# Editing a minibinder against a BcpO-related WXXGXW repeat protein

The target is a bacterial BcpO-related WXXGXW repeat protein, or possibly one domain of it.

Target sequence: MNPKRLHTALAGALLSLTLLSPAAEAARVVVKIGPPAARVEVRAGAPSPRHVWVGGYWRWDGRAHVWVAGGWQLPPRHRAVWVEGHWKKVRGGWTWVPGHWR

Starting binder: MSEEERYEREIERKLEVLRGILAEIRRLAERDPASPRLFALIARREELAIALMDVVEDSPSKDPEFNREADAILMAEFSEVQEIHMEARARRA

Predicted starting complex, target first:
């Protein structure tokens, strides 16, 4: 058994993913104008019992908040839970915290 | 080569395929975010990722470190693709 060979292969993939992420998010955008109230969305019936509603949210496009509509999504596995994104109050305004599967 | 090692190598190959598709999704999202090809790649990748997640969950390796690392990669990449998908839909509206 050679655990170093296995770890090297997985570590390479994981390092590429995790180490590159900080560079993509080096500049955190702070928006002075807070988001409007979330829109009430009509949820047509789910395509299947496994689908989870991923709620819409307000996105800052540099000039205004634009509504990104929600939708039914298949989770990546049976027990995955969607954690909704939200706008977080910070010094100087607001910043977006993206949603993710957990 | 043992049966366990063969299984783990197959999982690693599938993770590499998914990573390659993700790289193309990233590239298209920057260059042509309204592209029908972008949406097609996202759909294909989601299907493949869910299938691989099911395999890893239902028939895990005896090495818990391998299982944890595979799960972490799959979950992180799936979440990234979903954010790209939501943003691409917003730009088409």

Every structure and outcome here comes from computation, not from measurement.

## E8M and E12F

Q: Binder residues Glu8 and Glu12 sit in helix 1. Their contacts are unknown, since the starting binder has no reliable placement on the target. I'm planning to introduce E8M and E12F. What happens to predicted binding?

A: It decreases. Two charges give way to hydrophobic side chains, but the mutant is still unplaced, so no contacts explain the drop.

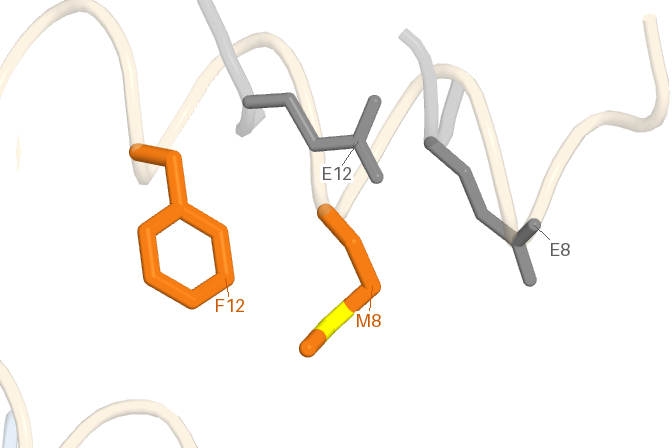
E8M and E12F with the old binder overlaid on the new pose, old side chains gray and new ones orange; target residues, blue in these close-ups, are too distant to appear. These views use one predicted model apiece and draw its polar contacts as dashes; the text follows the consensus of the predictions, so the two can differ.

## M75D

Q: Binder Met75, in helix 3, has no established partner. Could M75D boost predicted affinity?

A: No, it likely reduces it. A short acid replaces a flexible, greasy side chain, and the pose stays uncertain.

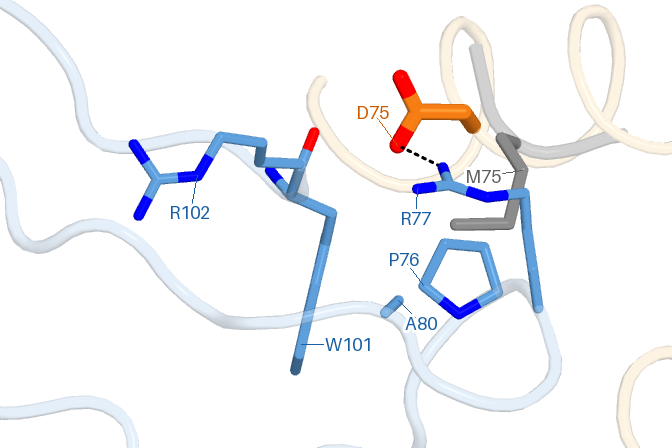
M75D with target Pro76, Arg77, Trp101 and Arg102.

## M75Y

Q: The same methionine could become aromatic instead. Verdict on M75Y?

A: Detrimental, by prediction, and again without a trustworthy pose. Both a small acid and a large ring fall short of methionine.

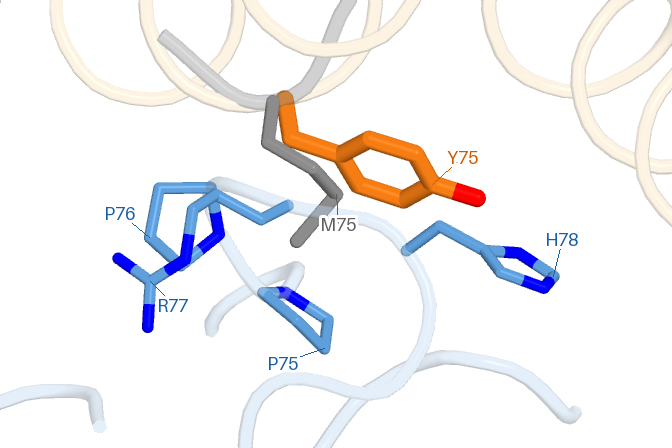
M75Y, old binder overlaid, with target Pro75, Pro76, Arg77 and His78.

## E8D

Q: Back in the binder's helix 1, Glu8 has no known contacts. Real talk, is E8D bad news?

A: Yes, predicted binding suffers. Aspartate keeps the charge but suits helices less well, a possible cause that the unresolved pose cannot confirm.

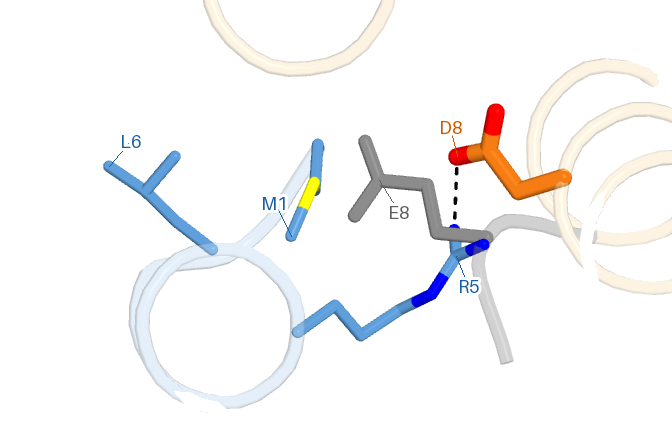
E8D with target Met1, Arg5 and Leu6.

## E80F

Q: Binder Glu80 lies in helix 3, its partners unknown. What happens if I introduce E80F?

A: Predicted binding decreases. The added ring brings no dependable docking, and the cause is unclear.

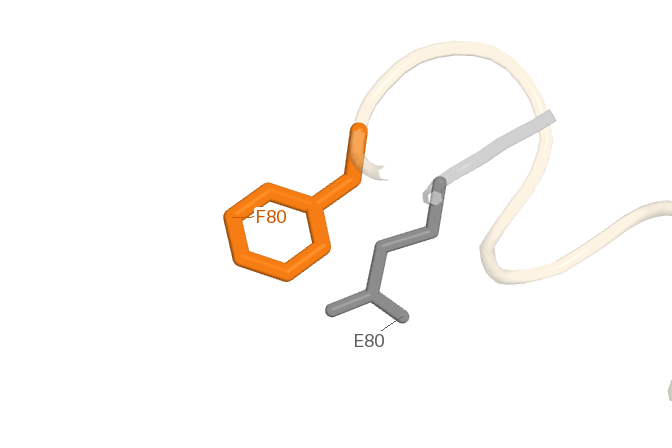
E80F, old binder overlaid, with no target residue near enough to draw.

## F66M

Q: Binder Phe66, early in helix 3, also lacks assigned contacts. Could F66M improve the modelled binding?

A: No, it likely weakens it. The side chain stays hydrophobic but loses its ring, and there is no credible interface to inspect.

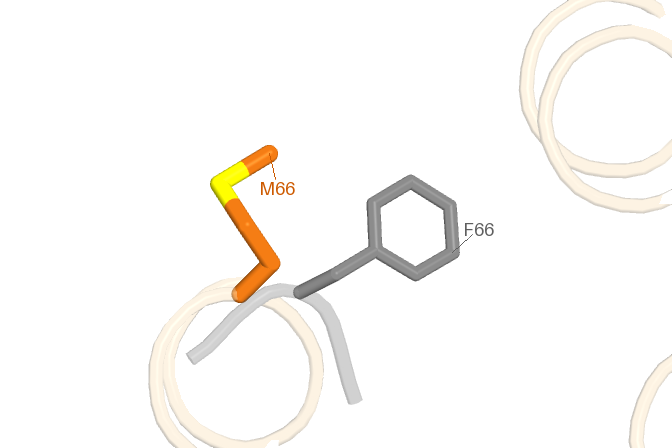
F66M, old binder overlaid, with no target residue in range.

## E12R

Q: Binder Glu12, in helix 1, has no known partner. Verdict on reversing its charge with E12R?

A: Neutral in the prediction. The binder remains unplaced with either charge, and the parent sequence keeps glutamate.

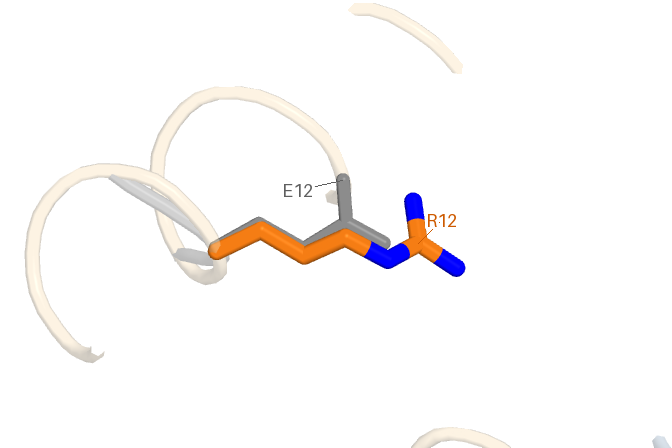
E12R, old binder overlaid, with no target residue close enough to show.

## F78L

Q: Binder Phe78 sits midway along helix 3, its contacts undetermined. Is F78L bad news?

A: Yes, computed binding suffers. Leucine offers a smaller hydrophobic surface, though without a firm pose that is only a guess at the reason.

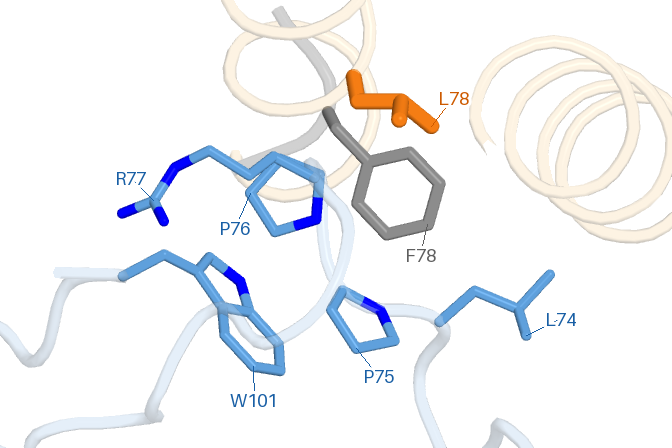
F78L with target Leu74, Pro75, Pro76, Arg77 and Trp101.

## E77F and M86Y

Q: Neither Glu77 nor Met86, both in the binder's helix 3, has a defined contact. I'm planning E77F with M86Y. What happens?

A: Predicted binding decreases. Two new aromatic rings leave the placement unsettled, and their effects cannot be separated.

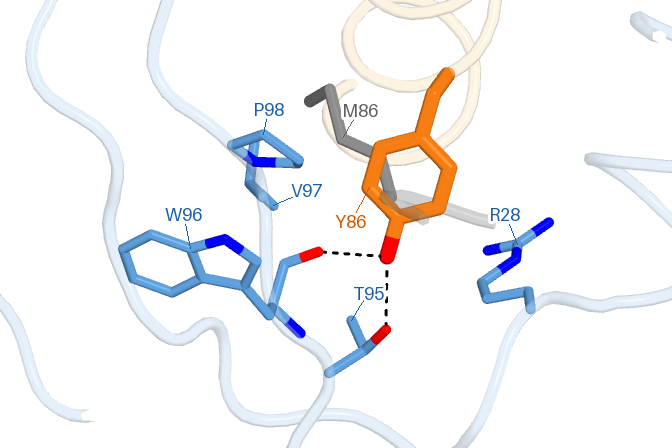
M86Y, old binder overlaid, with target Arg28, Trp96, Val97 and Pro98.

## S59R and E83M

Q: Binder Ser59 lies in a loop and Glu83 in helix 3, both without known partners. Could S59R and E83M boost affinity?

A: Yes, the predicted gain is large, and the binder now docks convincingly. Met83 rests against target Tyr57 and Trp82, while the binder's Arg59 makes no lasting contact. Methionine plausibly suits those aromatic rings better than a charged glutamate, although neither edit is tried alone. Both enter the parent sequence.

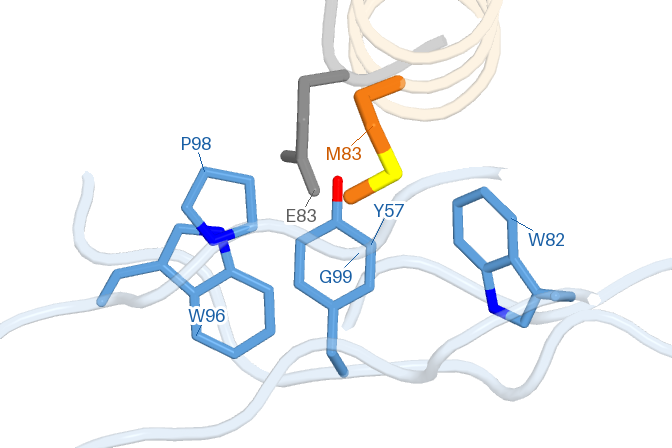
E83M with target Tyr57, Trp82 and Trp96.

## E12R and E65N

Q: In the new parent sequence, Glu12 leans on target Leu6, and Glu65, in helix 3, grazes target His7. Verdict on E12R with E65N?

A: Neutral, as modelled. The pose moves, and neither new side chain keeps a contact. Binder Phe66 also loses target Leu6, and binder Glu69 and Ile73 lose target Leu10. Shedding all this at no clear cost suggests that the target's N-terminal stretch contributes little. The parent sequence stands.

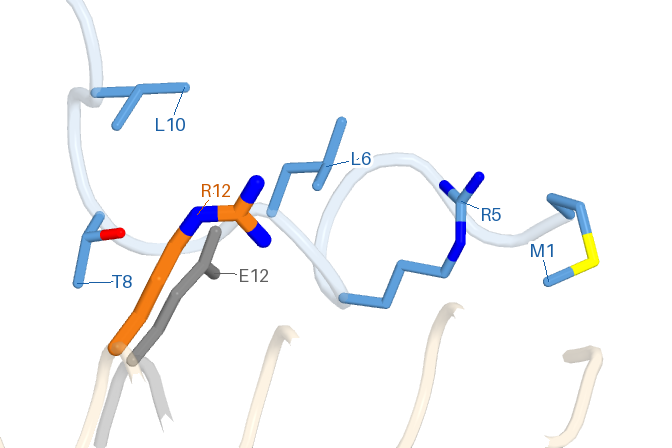
E12R with target Arg5, Leu6 and Leu10.

## E8R and M75D

Q: Binder Glu8 has no consistent contact, but Met75 now nestles against target Pro76, Arg77, Trp101 and Arg102. Real talk, is E8R with M75D bad news?

A: Yes, predicted binding suffers badly, and the pose becomes unreliable. Aspartate might look attractive beside two arginines, but it cannot replace methionine's nonpolar contact with proline and tryptophan. M75D is the likelier culprit, having also hurt the starting binder alone, though E8R may contribute.

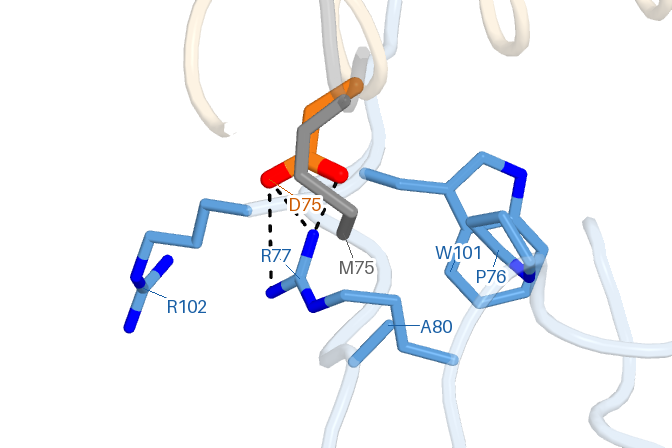
M75D with target Pro76, Arg77, Trp101 and Arg102.

## A90E

Q: Binder Ala90, near the end of helix 3, sits against target Val68. What happens when I introduce A90E?

A: Predicted binding decreases sharply, and the docking is no longer dependable. A spot that fits a methyl group against valine probably has neither room nor a polar partner for glutamate.

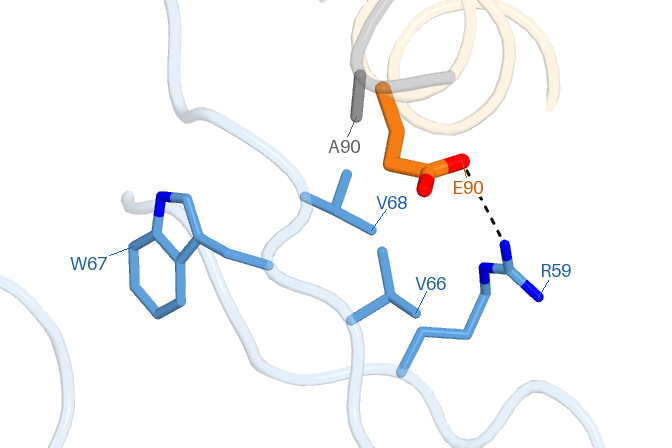
A90E with target Arg59, Val66, Trp67 and Val68.

## I50R

Q: Binder Ile50, in helix 2, only brushes target Pro76. Could I50R boost affinity?

A: Yes, the prediction improves. The arginine hydrogen-bonds to the backbone of target Leu74 and Pro75 and lies against Leu74. Its length and hydrogen-bond donors seem to let it reach loop carbonyls that isoleucine cannot use. I50R joins the parent sequence.

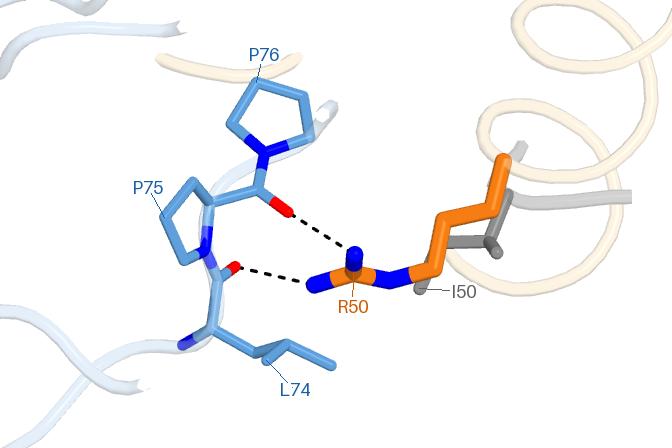
I50R with target Leu74, Pro75 and Pro76.

## A76R

Q: Binder Ala76, in helix 3, makes glancing contact with target Leu17. Verdict on A76R?

A: Neutral, by prediction. Arginine finds no regular partner, so this position probably lies outside the important interface. The parent sequence keeps alanine.

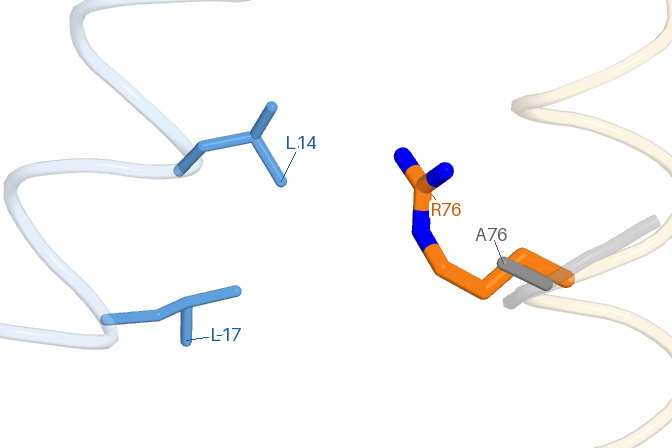
A76R with target Leu14 and Leu17.

## F78D

Q: Binder Phe78 now presses against target Pro76 and Trp101. Is F78D bad news?

A: Yes, modelled binding suffers heavily, and no reliable pose remains. Aspartate puts a charge where a ring met two largely nonpolar residues. Since leucine also fell short in the starting binder, this site seems to want a broad aromatic face.

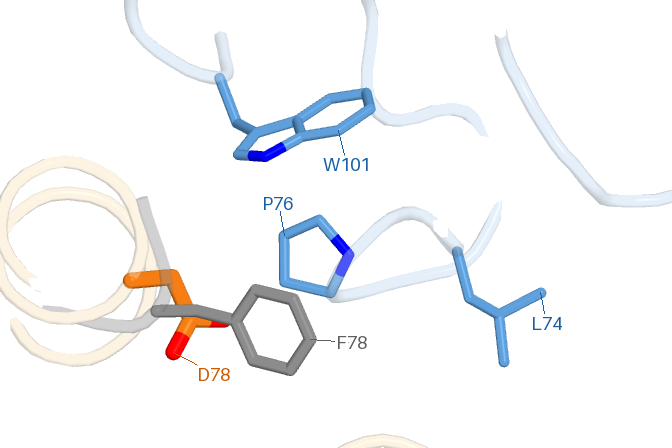
F78D with target Leu74, Pro76 and Trp101.

## R50A and S79F

Q: Binder Arg50 holds the backbone of target Leu74 and Pro75. Binder Ser79, in helix 3, touches target His100 and hydrogen-bonds to the Trp101 backbone. I'm planning R50A and S79F. What happens?

A: Predicted binding decreases steeply, and the placement turns uncertain. Neither new side chain can make those hydrogen bonds, and phenylalanine may crowd the target's backbone. The binder could dock with isoleucine at position 50, which casts suspicion on S79F, but the blame cannot be divided.

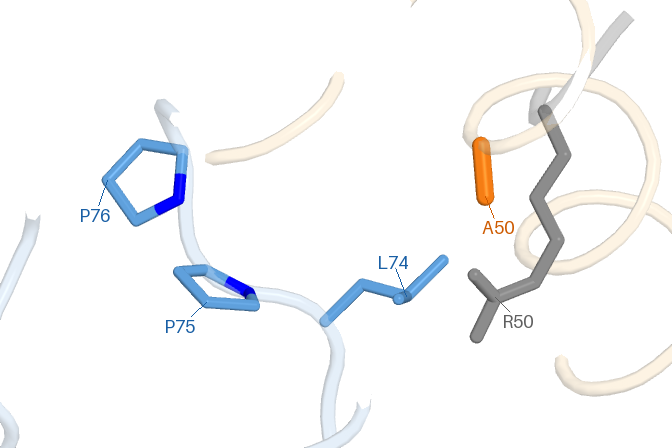
R50A with target Leu74, Pro75 and Pro76.

## E69Q and E87R

Q: In the binder's helix 3, Glu69 skims target Leu10, while Glu87 hydrogen-bonds to target Tyr57 and lies against Tyr57, Arg59 and Val68. Could E69Q with E87R boost affinity?

A: No, the prediction worsens. Gln69 meets target Leu14, and Arg87 keeps only target Arg59. Elsewhere, binder Met75 gains target Arg102 and binder Gln82 bonds to the target's Leu74 backbone, but binder Phe78 loses target Trp101. The lost Tyr57 hydrogen bond and the meeting of two positive charges could explain the decline, though E87R is not tested alone.

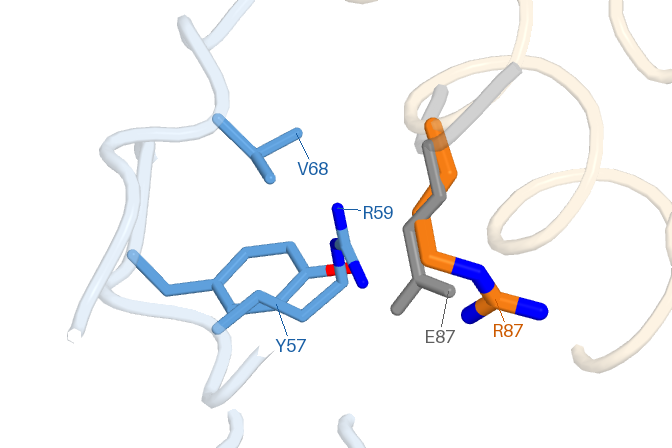
E87R with target Tyr57, Arg59 and Val68.

## Q82T

Q: Binder Gln82, in helix 3, contacts target Gln73 and Trp101 and hydrogen-bonds to the latter. Verdict on Q82T?

A: Beneficial, as computed. Threonine keeps those interactions and adds target Trp82. In helix 2, binder Arg50 picks up target Pro76 and binder Met53 moves from Pro76 to Arg77, while binder Met75 gains target Arg102. A compact side chain with both a hydroxyl and a methyl may let the surfaces settle closer. Q82T is kept.

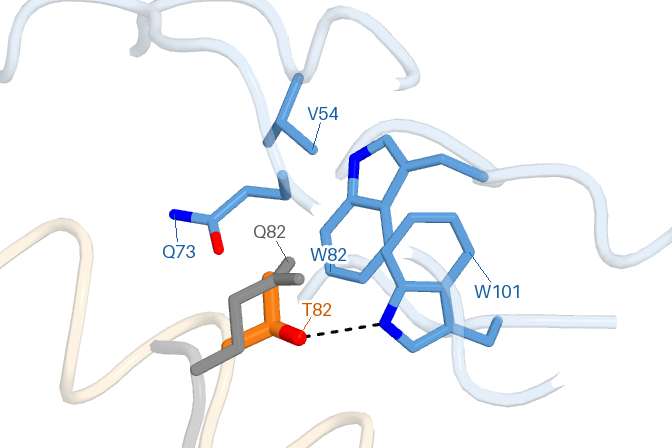
Q82T with target Val54, Gln73, Trp82 and Trp101.

## The final design

The best design carries I50R, S59R, Q82T and E83M. Its predicted binding is far better than the starting binder's, and its interface is modelled with confidence.

Final binder: MSEEERYEREIERKLEVLRGILAEIRRLAERDPASPRLFALIARREELARALMDVVEDRPSKDPEFNREADAILMAEFSEVTMIHMEARARRA

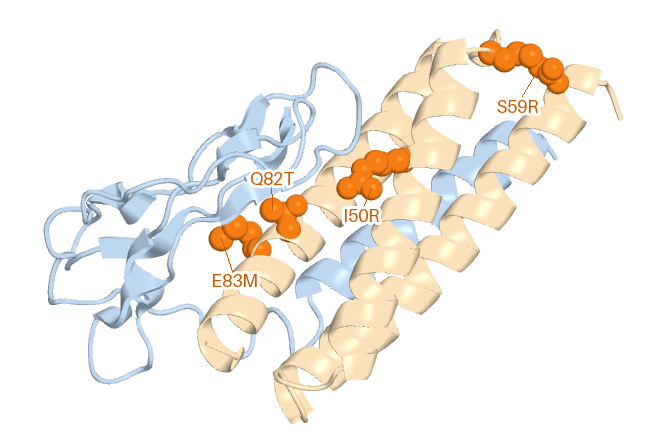
The whole final complex, with the target pale blue, the binder pale orange and side chains that differ from the start as orange spheres.

## What this target wants

The predictions favor a binder that lays helix 3 across the target's aromatic-rich strands and the loop around Pro76. Binder Met75 and Phe78 cover target Pro76 and Trp101, and appear to need a flexible hydrophobic chain and an aromatic ring, respectively. Further along, binder Met83 meets target Tyr57 and Trp82, binder Met86 spans target Val54, Tyr57, Gly70 and Gln73, and little Ala90 fits against target Val68.

Polar residues are favored where they have specific partners. The binder's small Ser79 and Thr82 hydrogen-bond to target Trp101, and its long Arg50 reaches the backbone of target Leu74 and Pro75. Binder Glu87 forms a salt bridge with target Arg59. Binder Glu57 and Asp71 pair with target Arg77, and binder His85 bonds to target Gln73, though these three binder positions are untested. Like charges remain close in two places: binder Arg50 near target Arg50, and binder Arg91 near target Arg59.

The predictions argue against acids at binder positions 75, 78 and 90 and, more tentatively because of paired edits, against bulk at 79 or a positive charge at 87. Contacts with the target's N-terminal stretch appear to offer little.